# A nanobody against a DUF3291 domain-containing protein

An arginine near the end of a helix marked the site on the target, a DUF3291 domain-containing protein, where the nanobody's CDR2 and CDR3 loops met. Nothing was measured: all structures and effects on binding were predicted by a model.

Target: MIISTTELRVKDLLQLPLFFRLSKASVEQARRAPGNLQVSVRGTLLSGMTLTAWKDEASMMAYRNSGAHAEAMRNLKKVTRRYRTIWYEADGIPNWKEARQKLLQKPFREF

Starting nanobody, numbered sequentially along its chain: EVQLVESGGGLVQPGGSLRLSCAASGVTSSDNTMGWFRQAPGKGREFVATHQTYGGTSRTNYADSVKGRFTISRDNAGNSVYLQMNSLRAEDTAVYYCLFNYYDESNPWYNDNYWGQGTQVTVSS

The two are predicted to dock like this:
């Protein structure tokens, strides 16, 4: 299976309403997406992490490239200060400590 | 707080059957994922099956290694999940963990996994 983990920071308080709308829609899309196995989200006011598990890479990419998630990506520069993501093959779902350790392999993209 | 109680594990011969049960309590949302993962000694926790319910519809997923042999189902209330395991093989020997994950619309920043304590399945001659 494929694990996808994302960490981001919202640009500022003015962008929170748009960010929450895009984020909520993306989570709802993921839960309905073919091949999704689970969706976890953790965050504070301006910082968030997502952890999703997928049957295969094709399922994950179909989700990422369509619908609400594609709209969220088009708005990334507007609502996000920094963002990083990683996906990899795994046998199990990591805990949040393990997921964060994987993210340390990737630099933030700044906006 | 969500609590998960797993049952139905045991010792069975190759070709035999078992039915696992997982009851979730403390659940307030009908939109959730329940499922089964398994862990053999010295290995990671492997995906087995999921049953997702969202907006009145449901979807199931199976690992290729169990497809056609295992069936995931839910009770009418949606708070319990079952795994019917048929045609069991030695390679199915593992601790089976129940997964529960739900979306809390009142707190969109928090949506995490809940795991049971596990139930042992042993397939041996």
């Amino acid at each position: 299976m494929i694990i996808s983990t994302t960490e981001l920071r919202v640009k500022d308080l003015l962008q929170l309403p748009l960010f929450f709308r895009l984020s909520k829609a993306s989570v709802e899309q993921a839960r309905r997406a073919p091949g999704n196995l689970q969706v976890s989200v953790r965050g504070t006011l301006l910082s968030g992490m997502t952890l999703t598990a997928w049957k295969d890479e094709a399922s994950m990419m179909a989700y990422r490239n369509s619908g609400a998630h594609a709209e969220a990506m088009r708005n990334l520069k507007k609502v996000t200060r920094r963002y990083r993501t990683i996906w990899y093959e795994a046998d199990g779902i990591p805990n949040w400590k393990e997921a964060r350790q994987k993210l340390l392999q990737k630099p933030f993209r700044e906006f | 707080e969500v609590q998960l109680v797993e049952s139905g594990g045991g010792l069975v011969q190759p070709g035999g059957s078992l039915r696992l049960s997982c009851a979730a309590s403390g659940v307030t949302s009908s939109d959730n994922t329940m499922g089964w993962f398994r862990q053999a000694p010295g290995k990671g926790r492997e995906f087995v099956a999921t049953h997702q319910t969202y907006g009145g519809t449901s979807r199931t997923n199976y690992a290729d290694s169990v497809k056609g042999r295992f069936t995931i189902s839910r009770d009418n209330a949606g708070n319990s999940v079952y795994l019917q395991m048929n045609s069991l093989r030695a390679e199915d020997t593992a601790v089976y963990y129940c997964l529960f994950n739900y979306y809390d619309e009142s707190n969109p920043w928090y949506n995490d996994n809940y795991w049971g304590q596990g139930t042992q399945v042993t397939v041996s001659s």

That arginine, R31, shared its helix with target F20, K24, V27, E28 and R32, beside a strand running from L37 to G43. Each candidate carried edits to the best nanobody so far, called the parent, and was compared with it.

## 1. Q52F and Y54V

Together, Q52F and Y54V in CDR2 were predicted to diminish binding. Binder Q52 had hydrogen-bonded to target N36 and the R31 backbone, whereas phenylalanine only lay against R31 and R32. Valine kept the contact with target R32. Added bulk at 52 or the missing ring at 54 may have been responsible.

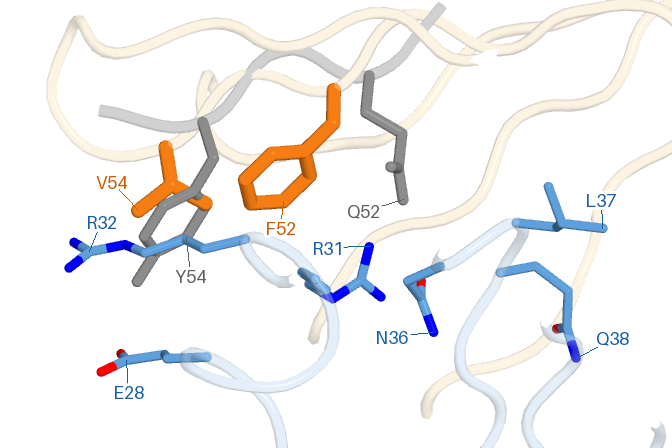
Q52F and Y54V near target R31, R32 and N36, with old side chains gray, new ones orange and target residues blue. Dashes in these pictures mark polar contacts in a single prediction; a bond that most other predictions lack is treated as absent in the text.

## 2. Y54F and Y110N

Y54F in CDR2 with Y110N in CDR3 was computed to be favorable, and both edits were kept. Phenylalanine rested on target R32 as tyrosine had, suggesting that the hydroxyl was dispensable, while position 110 still only grazed target V41. Nearby, binder P108 gained contact with target F20, and binder W109 with target V41 and the L45 backbone. Neither edit could be credited alone.

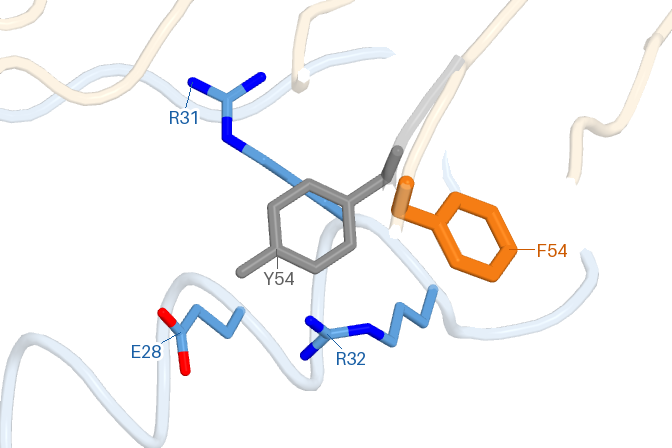
Y54F beside target E28, R31 and R32.

## 3. G55E

G55E in CDR2 was predicted to stabilize the complex and entered the parent. Glycine had made no lasting contact, but glutamate formed a salt bridge with target R32, the likely source of the gain. The neighboring binder F54 also came to lie against target E28.

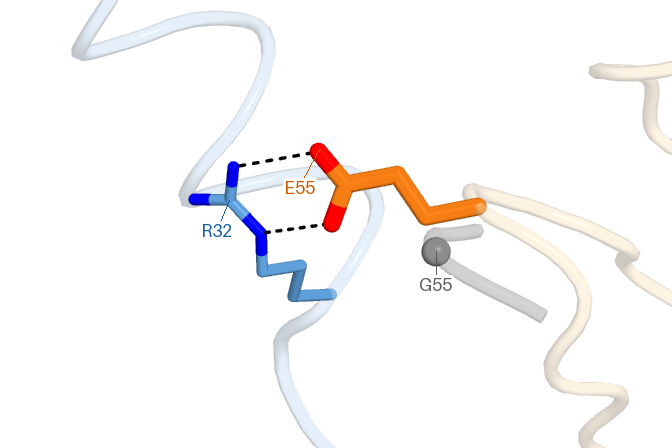
G55E beside target R32.

## 4. E55D and N101G

Combining E55D with N101G in CDR3 was predicted to diminish binding sharply. Aspartate, a methylene shorter than glutamate, lost the salt bridge to target R32. Binder N101 had linked the target's helix and strand, hydrogen-bonding to R31, S40 and the V39 backbone while resting on Q38; glycine merely brushed R31. Either loss could have mattered.

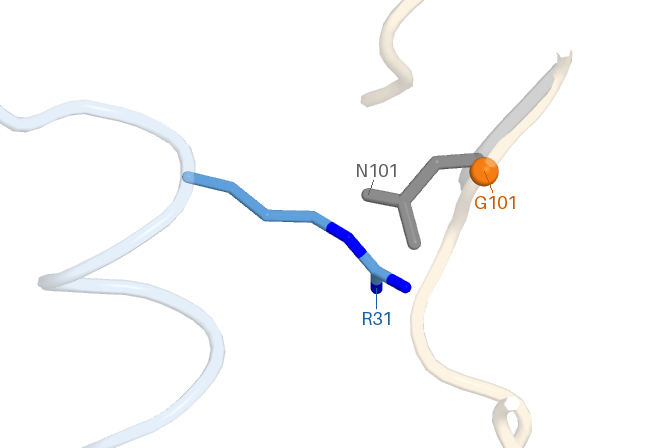
N101G near target R31, with the parent overlaid on the new pose.

## 5. N101G and E105D

N101G paired with E105D, also in CDR3, was computed to be strongly unfavorable. Aspartate preserved the salt bridge from position 105 to target K24, but glycine again gave up the asparagine's hydrogen bonds, and the nanobody shifted on the target. N101G was the likelier cause, although it was not tested alone.

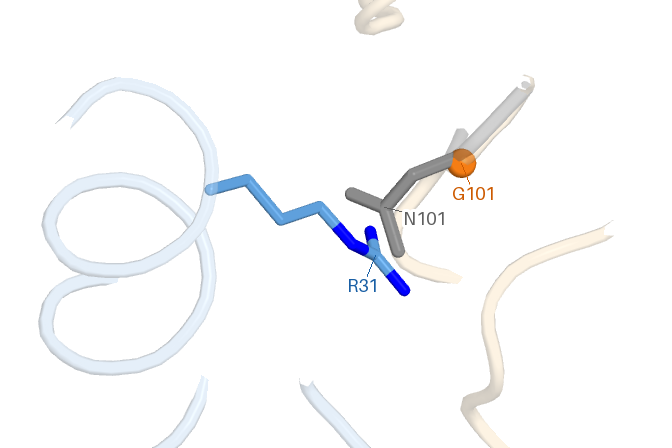
N101G and target R31, with the parent superimposed on the new pose.

## 6. T33A and Y103G

T33A in CDR1 and Y103G in CDR3 were predicted to destabilize the complex severely. Binder Y103 had covered target V27, E28 and R31 and hydrogen-bonded to E28, while binder T33 made only glancing contacts. The candidate could not be placed reliably, so losing the ring was a plausible explanation with no new contacts to confirm it.

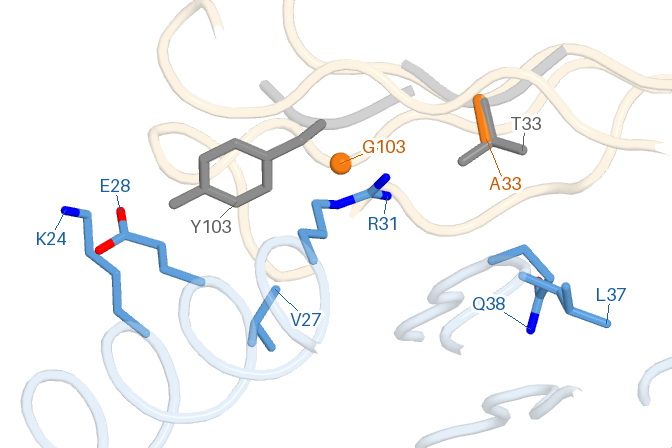
Y103G and T33A laid onto the parent's pose, near target V27, E28, R31 and L37.

## 7. L99T

L99T, at the base of CDR3, was computed to be highly unfavorable by itself. Leucine had only skimmed target I93, and threonine made no persistent contact. Elsewhere, binder D112 lost its salt bridge to target R42. The local contacts hardly explained so large an effect; leucine may have supported the loop's shape.

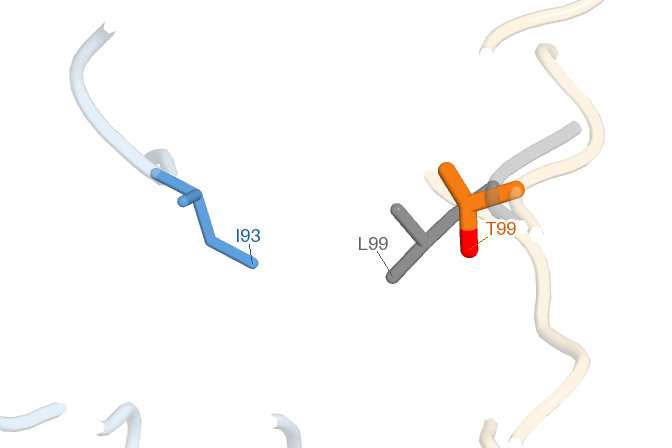
L99T beside target I93.

## 8. T33K and Y103R

Binding was predicted to diminish greatly with T33K and Y103R. No dependable bound arrangement emerged. Both edits put positive charge at positions that had been near target R31, and one removed the tyrosine lying on the helix, so repulsion and lost packing could both have contributed.

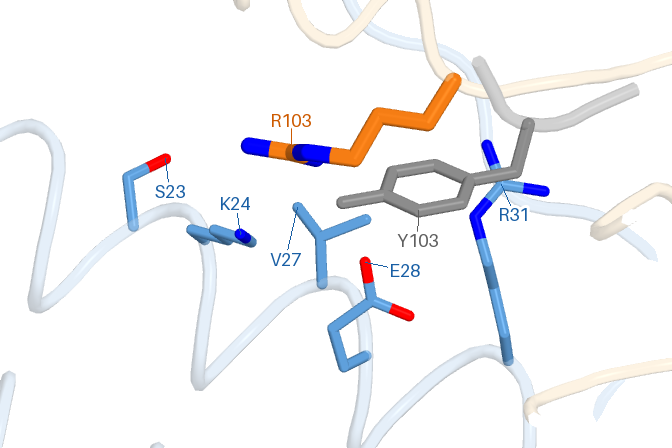
Y103R near target K24, V27, E28 and R31.

## 9. F54I

The single edit F54I was predicted to destabilize the complex markedly. Phenylalanine had spanned target E28, R31 and R32, whereas isoleucine reached only the arginines, and some framework contacts also lapsed. Hydrophobicity alone seemed insufficient: a flat ring probably fitted these long side chains better than a branched group did.

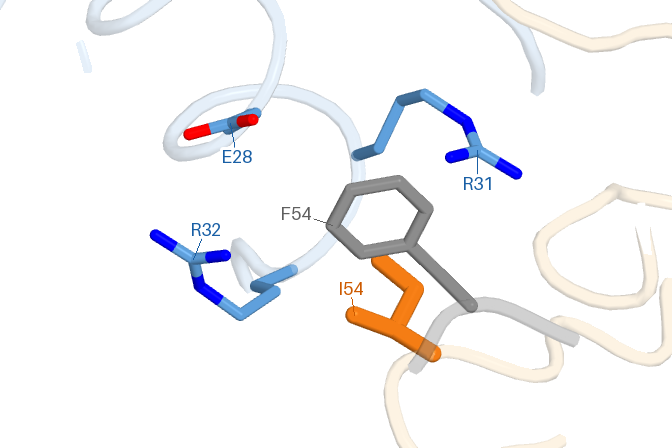
F54I against target E28, R31 and R32.

## 10. Q52T and E105P

Q52T with E105P was predicted to boost binding, and the pair was carried forward. Threonine gave up the glutamine's packing on target R31 and hydrogen bond to N36, while binder R59 gained bonds to the target backbone at R31 and A33. Proline sacrificed a salt bridge to target K24 but removed a negative charge near target E28. Extra room in CDR2 or relief of repulsion may have outweighed the losses.

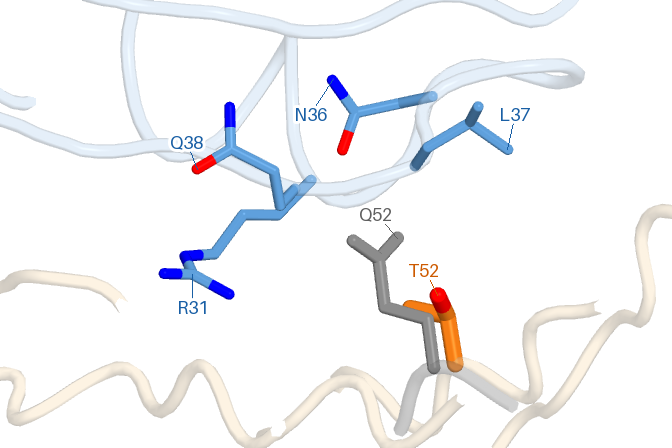
Q52T near target R31, N36, L37 and Q38.

## 11. N101L and N111R

The CDR3 edits N101L and N111R were computed to be very unfavorable. The model found no trustworthy placement for this candidate. Leucine resembles asparagine in size, but its side chain could not supply the hydrogen bonds to target R31 and V39. Binder N111 had paired with target V41 through its backbone, which a bulky arginine might also have disturbed.

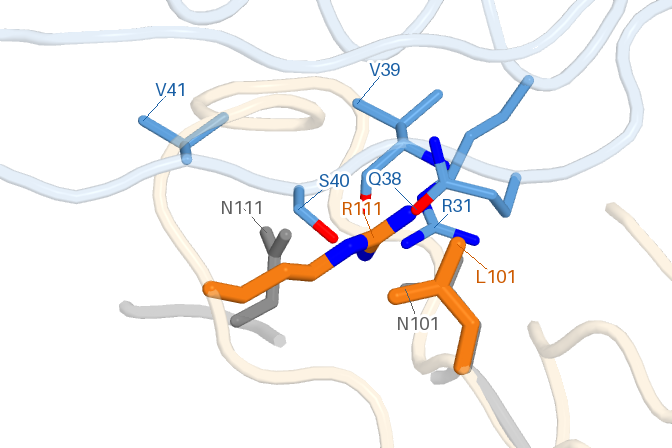
N101L and N111R laid onto the parent's pose, near target R31, V39 and V41.

## 12. L99V

L99V was predicted to diminish binding substantially. Leucine's faint contacts with target L37, Q38 and I93 disappeared, along with framework contacts to target D91 and G92. Valine, like threonine, is shorter and branches near the backbone, so leucine's shape seemed to matter beyond its nonpolar character.

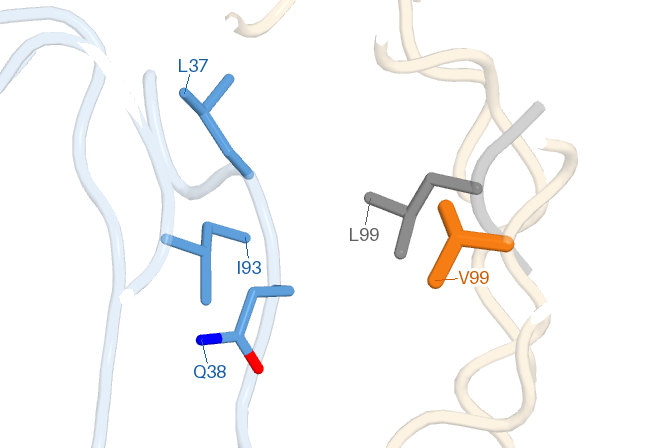
L99V near target L37, Q38 and I93.

## 13. T33P and N110Y

T33P and the reversion N110Y were predicted to destabilize the complex considerably. Both positions touched the target only lightly before and after, leaving the result largely unexplained. Framework contacts with target M1, D91 and G92 were lost, perhaps because proline altered CDR1 or tyrosine altered CDR3.

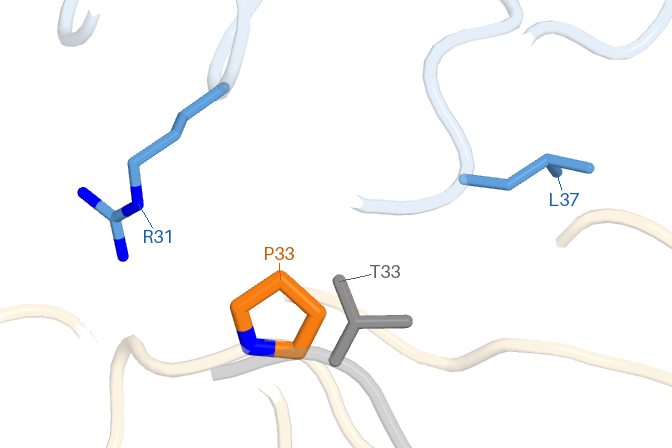
T33P near target R31 and L37.

## 14. T50H and Y103L

The candidate bearing T50H in CDR2 and Y103L was computed to be strongly unfavorable. Its position on the target remained uncertain. Histidine may have crowded target L37, where threonine had rested, and leucine offered neither tyrosine's flat face nor a hydroxyl for target E28.

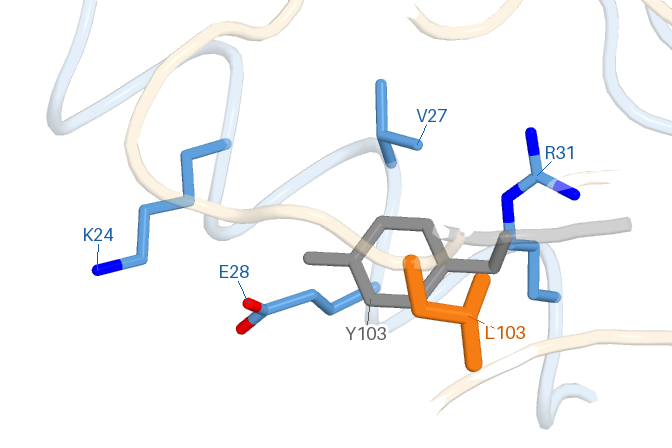
Y103L near target K24, V27, E28 and R31.

## 15. T57K and P108W

T57K in CDR2 and P108W in CDR3 were predicted to boost binding, and both joined the parent. Proline had scarcely reached target V41, whereas tryptophan spread across target F20, S23, K24 and V27. Binder W109 and N111 also gained hydrogen bonds to the backbone of the target strand. Position 57 made no stable contact in either form, so covering the helix with an indole was the likelier benefit, though the edits were not separated.

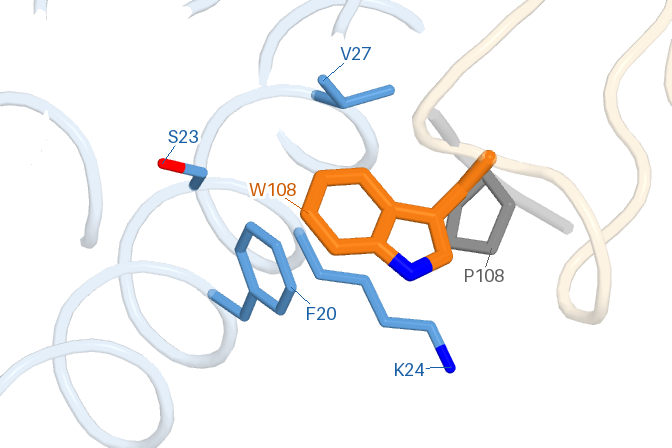
P108W beside target F20, S23, K24 and V27.

## 16. R59Y and P105N

R59Y in CDR2 with P105N was computed to be roughly neutral, so the parent was retained. Tyrosine kept the arginine's hydrogen bonds to the target backbone at R31 and A33, lost that at N36, and added packing from R31 to P34. Asparagine hydrogen-bonded to target K24. Lost framework contacts may have offset these gains.

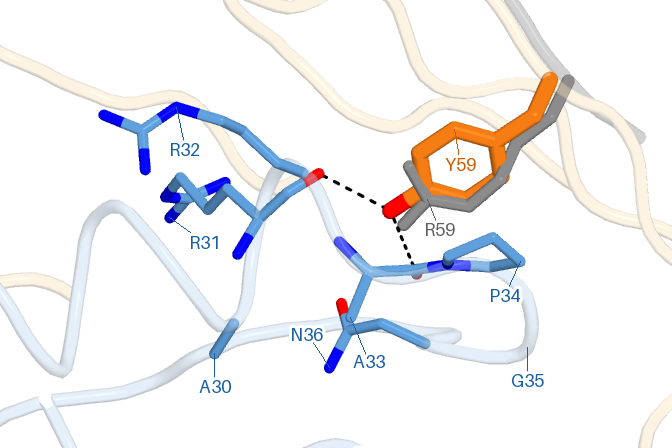
R59Y alongside target residues A30 to N36.

## 17. Y103D

On its own, Y103D was predicted to diminish binding. Aspartate formed a salt bridge with target R31 but surrendered the packing on V27 and E28 and the hydrogen bond to E28. The new charge pair apparently could not replace the ring's coverage, and the acidic target E28 may have opposed it.

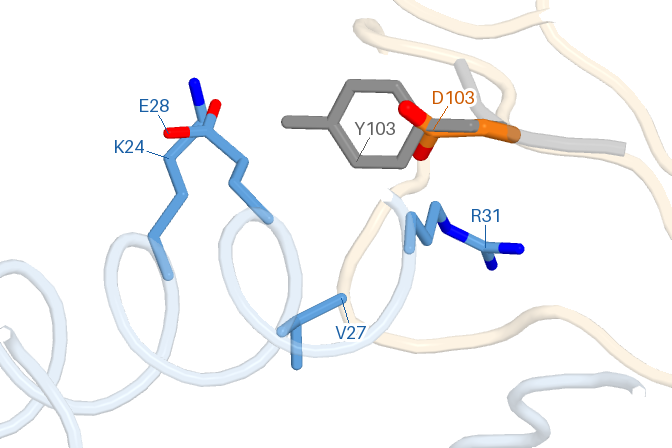
Y103D near target K24, V27, E28 and R31.

## 18. N101G and Y102T

N101G with its CDR3 neighbor Y102T was predicted to destabilize the complex greatly. The glycine backbone hydrogen-bonded to target R31, but the asparagine's contacts with target Q38 and V39 vanished, as did the backbone bond from binder position 102 to R31. Reaching the arginine without the strand seemed a poor substitute, although Y102T may have shared the cost.

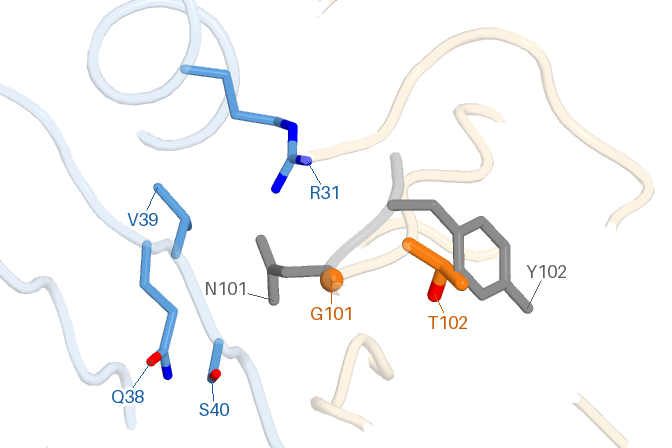
N101G and Y102T near target R31, Q38, V39 and S40.

## The final design and what the target wanted

Candidate 15 was the best overall, combining Q52T, Y54F, G55E, T57K, E105P, P108W and Y110N. Its binding was computed to be far more favorable than that of the starting nanobody, and its interface was predicted with confidence.

Final nanobody: EVQLVESGGGLVQPGGSLRLSCAASGVTSSDNTMGWFRQAPGKGREFVATHTTFEGKSRTNYADSVKGRFTISRDNAGNSVYLQMNSLRAEDTAVYYCLFNYYDPSNWWNNDNYWGQGTQVTVSS

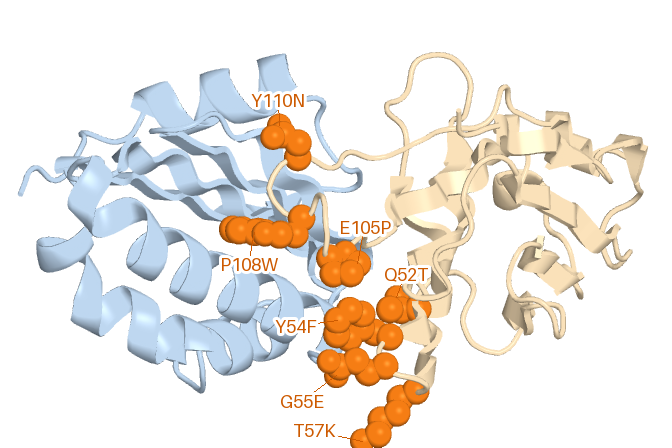
The final complex, with the target pale blue, the binder pale orange and side chains that differ from the start as orange spheres.

Along the target helix, the predictions favored aromatic binder residues: F54 over E28, R31 and R32, Y103 over V27, E28 and R31, and W108 over F20 to V27. They also favored a glutamate at binder position 55, long enough to reach target R32.

Along the strand they favored hydrogen bonding, with binder N101 bridging target R31 and V39. The best design also retained the backbone pairing of binder W109 and N111 with target G43 and V41, the salt bridge from binder D112 to target R42, and framework contacts around target M1 and D91 to I93.

The predictions argued against replacing the rings at 54 and 103, or shortening L99 despite its slight contact with the target. Glycine or leucine at 101, added bulk at 50 or 52, and positive charge at 33 and 103 also looked best avoided, though that evidence came only from paired edits.